Substitutions in a minibinder against a DUF3168 protein

The target was a DUF3168 domain-containing protein from Lactobacillaceae.

Target sequence: MTSPMNMLLNSIRDSLKTGDIPVKSRLPDATVPEPFIVIGTHFDDDAPSGKNGYEVLTTDLQIDLFYSIDSRTALEETIYSVKAQIKHATPQITRVTSNTITDDSVGRDVYHVIFIVTAII

Starting binder sequence: SVRGLRRRILLMLRHHLRKIRRAARKARRSGGKARANNIYRVRVYSKAFKVIAADGPPRLRRAIRRALQ

All structures and binding outcomes here were predicted by computation, and none was measured.

Due to V44F, in the binder's second helix, the predicted interaction was badly undermined relative to the starting design, the initial baseline. V44 had rested against target L27 and F66, whereas the mutant could not be placed reliably. This hydrophobic patch may have had too little room for a phenyl ring.

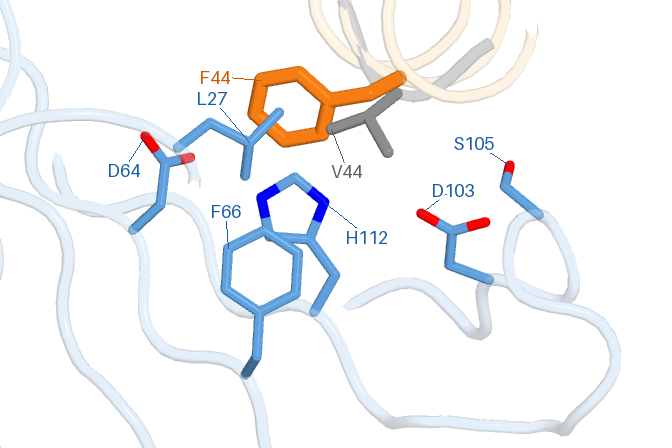
V44F near target L27, F66 and H112, with the old side chain gray, the new one orange and target residues blue. The close-ups each come from a single predicted structure, whose polar contacts are dashed; the text counts only contacts that most of the models share.

The R7D/M12L/R43H mutant seemed, in the model, to bind less strongly than the baseline. In the first helix, M12 had lain against target F43 and I116, while L12 met target H42 in a shifted pose, and binder L11 lost target F43. Position 7 made no lasting contact either way, and H43 still touched target S105. Poorer hydrophobic coverage was a plausible cause, though no substitution was isolated.

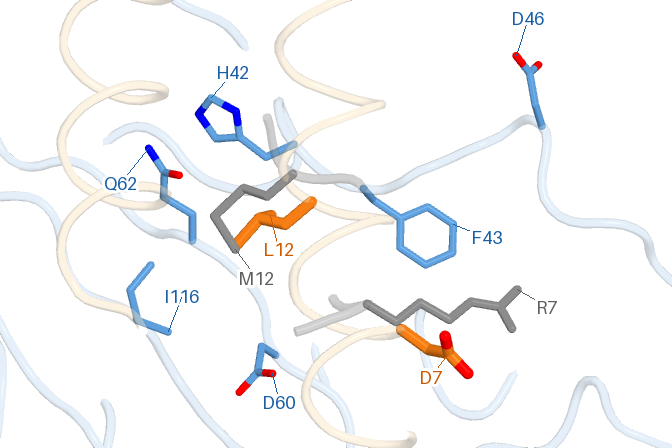
M12L and R7D with target H42, F43 and I116.

Set against the baseline, the A48I mutant showed superior predicted binding. In the second helix, A48 had only grazed target Q62, H112 and I114, whereas isoleucine packed against the latter two, probably filling a gap over the target's strands. Binder V44 and K47 also gained hydrogen bonds to target S105. A48I was carried forward.

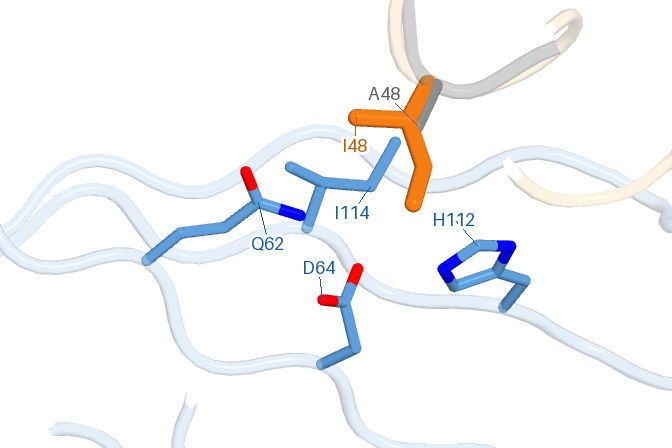
A48I with target Q62, H112 and I114.

R8Q/V44L greatly weakened predicted binding. R8 had lain along target F43 to D45 and T58 to D60, forming a salt bridge with D60, and V44 had covered target L27 and F66. The mutant had no dependable pose, so the lost charge, the added bulk or both could have been responsible.

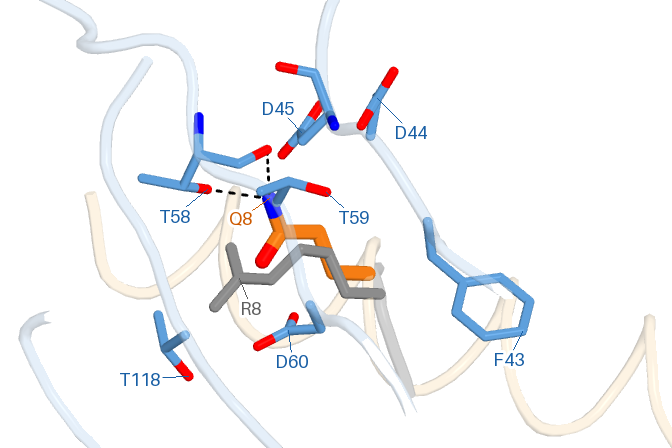
R8Q with target F43, D45, T58 and D60.

With H16Q, the modelled interaction was essentially undisturbed. Glutamine kept the hydrogen bond from the first helix to target Q62, suggesting that either polar side chain could serve, although binder R8 lost some packing. The baseline stayed as it was.

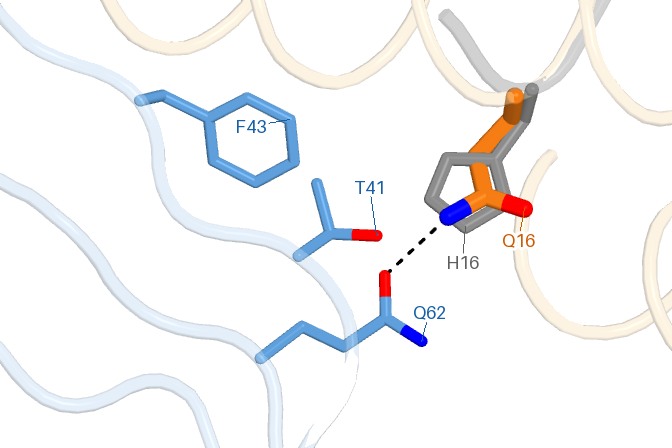
H16Q with target T41, F43 and Q62.

It appeared from the prediction that L11R/I48A bound far less strongly than the baseline. Arginine gave up the leucine's contact with target F43, and alanine undid the packing against target H112 and I114. The reversal at position 48 probably contributed, given the earlier gain there, but the share of L11R was unknown.

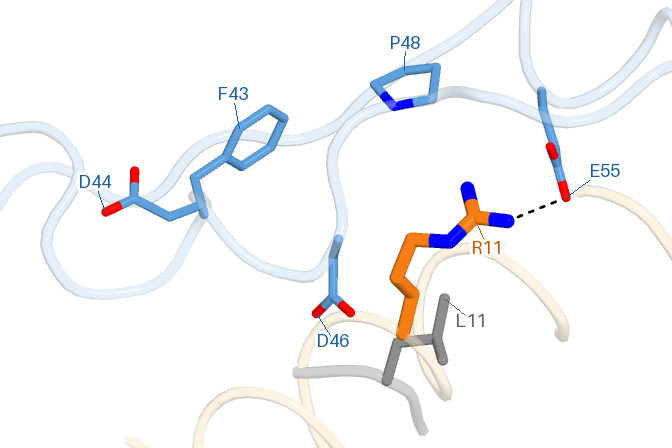
L11R with target F43, D44 and D46.

When K47R was compared with the baseline, its computed binding was far inferior. Both side chains reached from the second helix to target I101 and formed salt bridges with target D103 and D104. Arginine, however, hydrogen bonded to the backbone of target T102 instead of to S105, and binder V44 also lost its bond to S105. Charge alone seemed insufficient here, perhaps because the broad guanidinium group fitted this loop less well than lysine's compact amine.

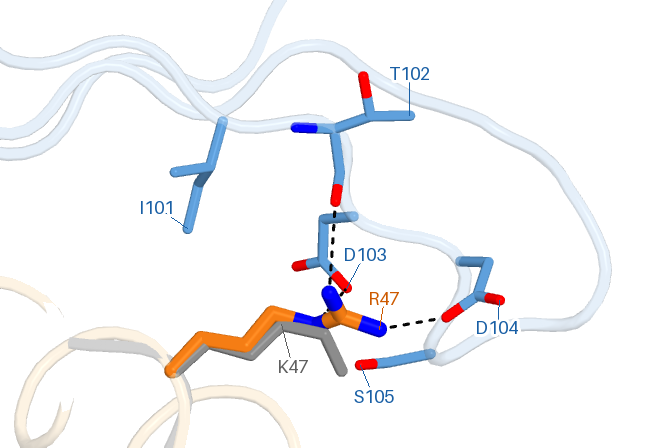
K47R with target I101 through S105.

R43K left predicted binding about unchanged and was not kept. Both residues leaned on target S105 from the second helix, a contact that either long, flexible side chain could apparently supply.

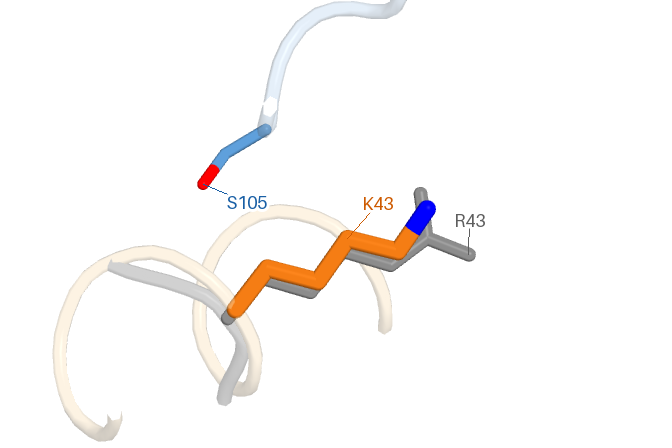
R43K with target S105.

Owing to H16Q/I52N, the computed interaction was severely undermined, and no reliable pose emerged. H16Q alone had been tolerated and had kept the bond to target Q62, which pointed to I52N or the combination. I52 had only brushed target Q62, so its contacts did not explain the loss; asparagine may have destabilized the binder's second helix.

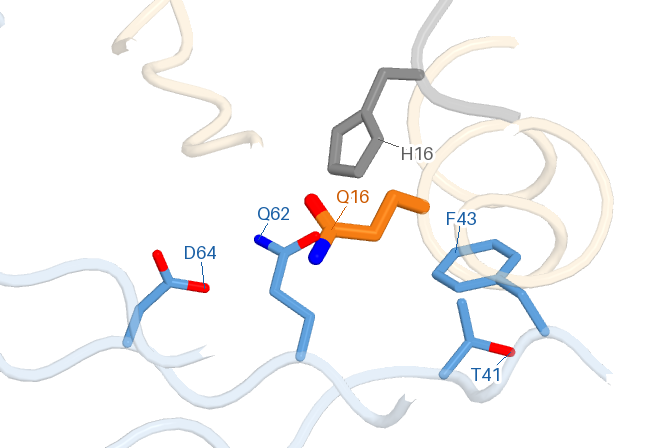
H16Q laid onto the baseline pose, with target T41, F43, Q62 and D64.

The model suggested that R8S/V44L/I48S bound less strongly than the baseline. S8 replaced the salt bridge to target D60 with a hydrogen bond, and S48 scarcely reached target H112 and I114. L44 kept target L27 and F66 and added H112, so leucine could be accommodated in this setting. Binder K47 lost its packing and its bond to target S105. The two short serines plausibly covered too little surface.

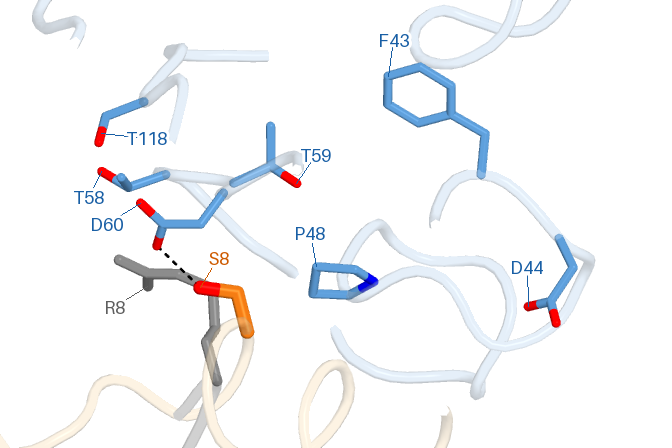
R8S with target F43, T58 and D60.

Against the baseline, K33A/Y40F/I52Y proved far inferior in predicted binding. Y40 had nestled among target loop residues L27, A30, S105 and V106, while K33 and I52 had made only glancing contacts. The mutant could not be positioned with confidence, leaving open whether the missing hydroxyl at 40, the bulk at 52 or the lost charge at 33 mattered.

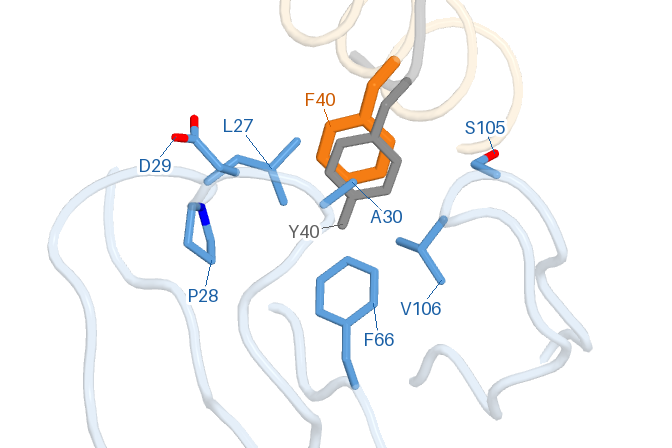
Y40F with target L27, A30, S105 and V106.

R7Y/Y40H/I52V sharply weakened modelled binding. The smaller H40 ring kept target L27 and V106 and hydrogen bonded to S105, but lost A30. Positions 7 and 52 lost their faint contacts, and binder R8 packed less widely. Tyrosine may have spanned the two target loops better, but Y40H was not tested alone.

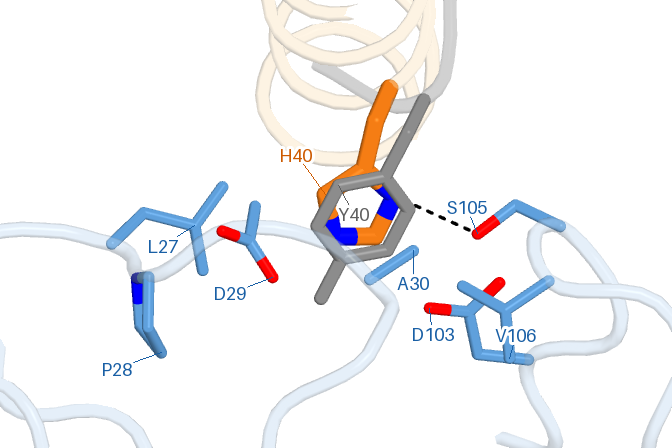
Y40H with target L27, A30, S105 and V106.

Due to R8V/L11Q/K33Q, the predicted interaction was heavily undermined. V8 still touched target D45 and D60 but could form no salt bridge, and polar Q11 only skimmed target F43. Position 33 stayed marginal, while binder V44 and K47 lost their bonds to target S105. A looser hold by the first helix was a likely contributor.

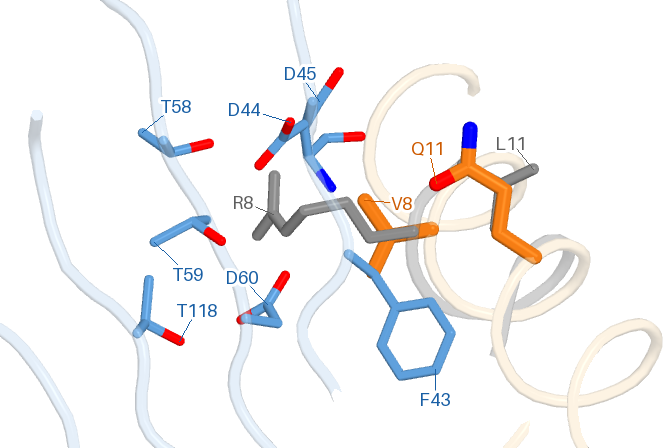
R8V and L11Q with target F43, D45 and D60.

G4F/H16S/V44I seemed, by prediction, to bind much less strongly than the baseline. F4 found no stable partner, and S16 lost the hydrogen bond to target Q62, presumably being too short. I44 retained target L27 and F66 but not the backbone bond to S105. Either polar loss could have mattered.

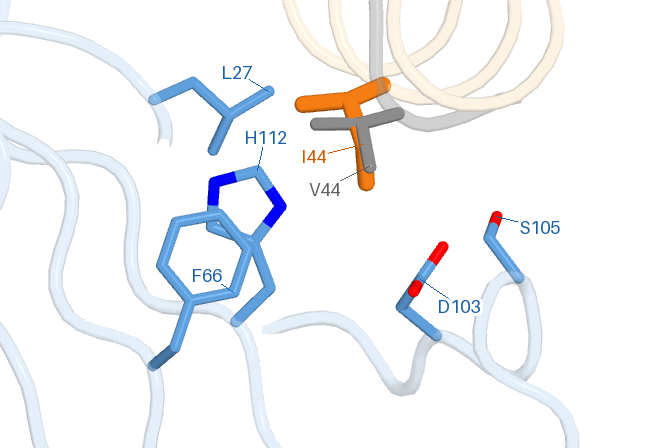
V44I with target L27, F66 and S105.

Set beside the baseline, H16Q/D55E/P57L had superior computed binding. Q16 kept the bond to target Q62, and L57, like the proline, made no persistent contact. E55 exchanged the aspartate's hydrogen bond to target N99 for a salt bridge with target R95. Binder R59 gained a salt bridge to target D60, though it also approached the like charge of R95. Since H16Q alone had been neutral, glutamate's longer reach or the removal of a helical proline may have helped. All three substitutions entered the baseline.

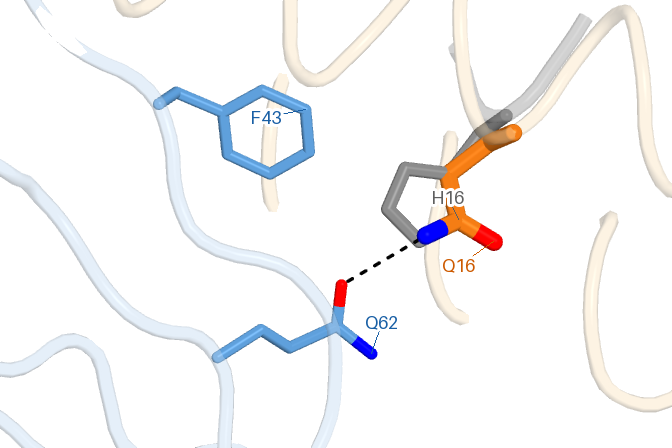
H16Q with target F43 and Q62.

R6L/P58R strengthened predicted binding. Position 6 had no regular target partner before or after, whereas R58 made a hydrogen bond to target N99 that proline could not offer. Binder M12 and E55 settled against target I116 and binder R41 bonded to the backbone of target L27, although R59 lost its salt bridge. The new bond or a more regular second helix could have explained the gain, and both substitutions were kept.

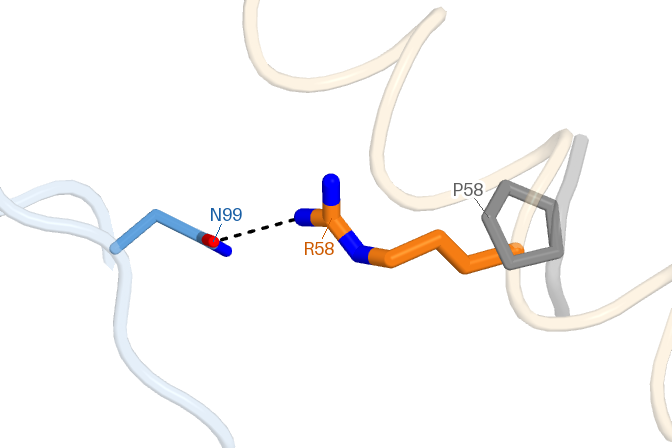
P58R with target N99.

With R43K on this new baseline, the modelled interaction was largely undisturbed. R43 had by now gained a salt bridge to target D104 and hydrogen bonds to the backbone of D104 and S105. Lysine kept only the packing against S105, implying that those bonds added little. It was not adopted.

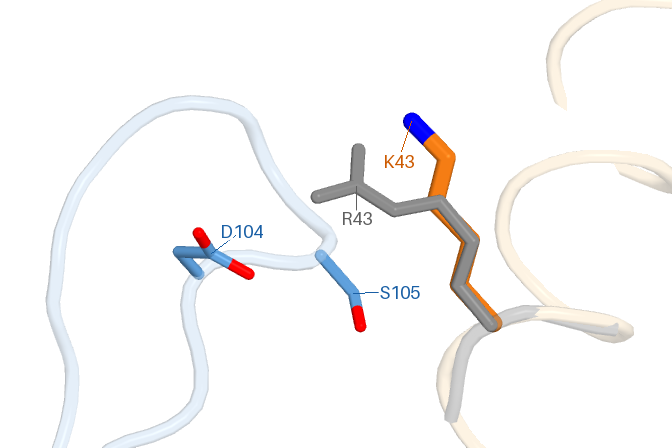
R43K with target D104 and S105.

R43N appeared in the prediction to bind about as strongly as the baseline. The short, neutral asparagine lost the same bonds and hardly reached target S105, and binder R41 lost its bond to target L27. Water may have competed well for these polar groups, making the bonds cheap to lose. The baseline was retained.

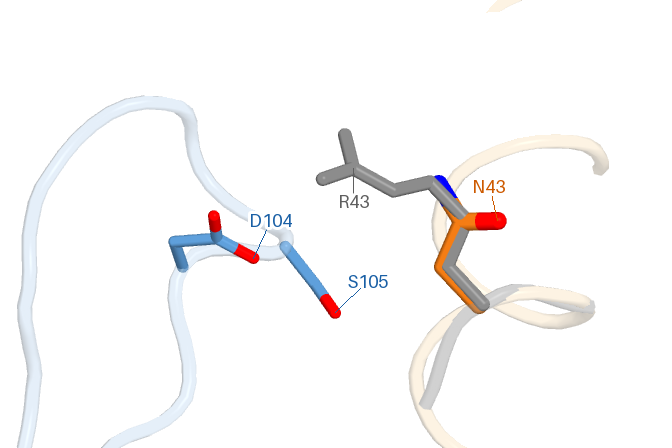
R43N with target D104 and S105.

The best design overall carried R6L/H16Q/A48I/D55E/P57L/P58R. It had a confidently modelled interface and was predicted to bind far better than the start.

Final binder sequence: SVRGLLRRILLMLRHQLRKIRRAARKARRSGGKARANNIYRVRVYSKIFKVIAAEGLRRLRRAIRRALQ

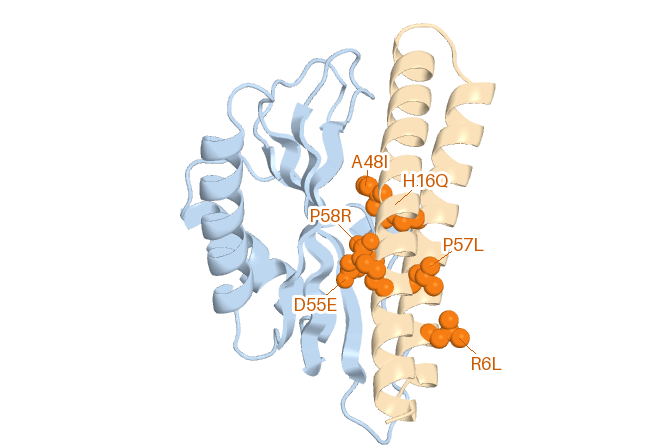
The final complex, with the target pale blue, the binder pale orange and side chains that differ from the start as orange spheres.

The predictions favored a closely fitted hydrophobic face on the binder's second helix: Y40 between the target loops bearing L27 and V106, V44 on target L27 and F66, I48 against target H112, and V51 on target I101 and I114. Around it, they favored lysine at 47 for target D103 to S105, arginine at 8 for target D60, methionine at 12 near target I116, and glutamine or histidine at 16 for target Q62. E55, L57 and R58 were favored within combinations, and the evidence for positions 8, 12 and 40 also came only from combined substitutions. Position 43 tolerated lysine and asparagine. The clearest things to avoid were phenylalanine at 44, arginine at 47 and a small residue at 48; mutants that replaced binder L11 or I52 also fared poorly, though never in isolation.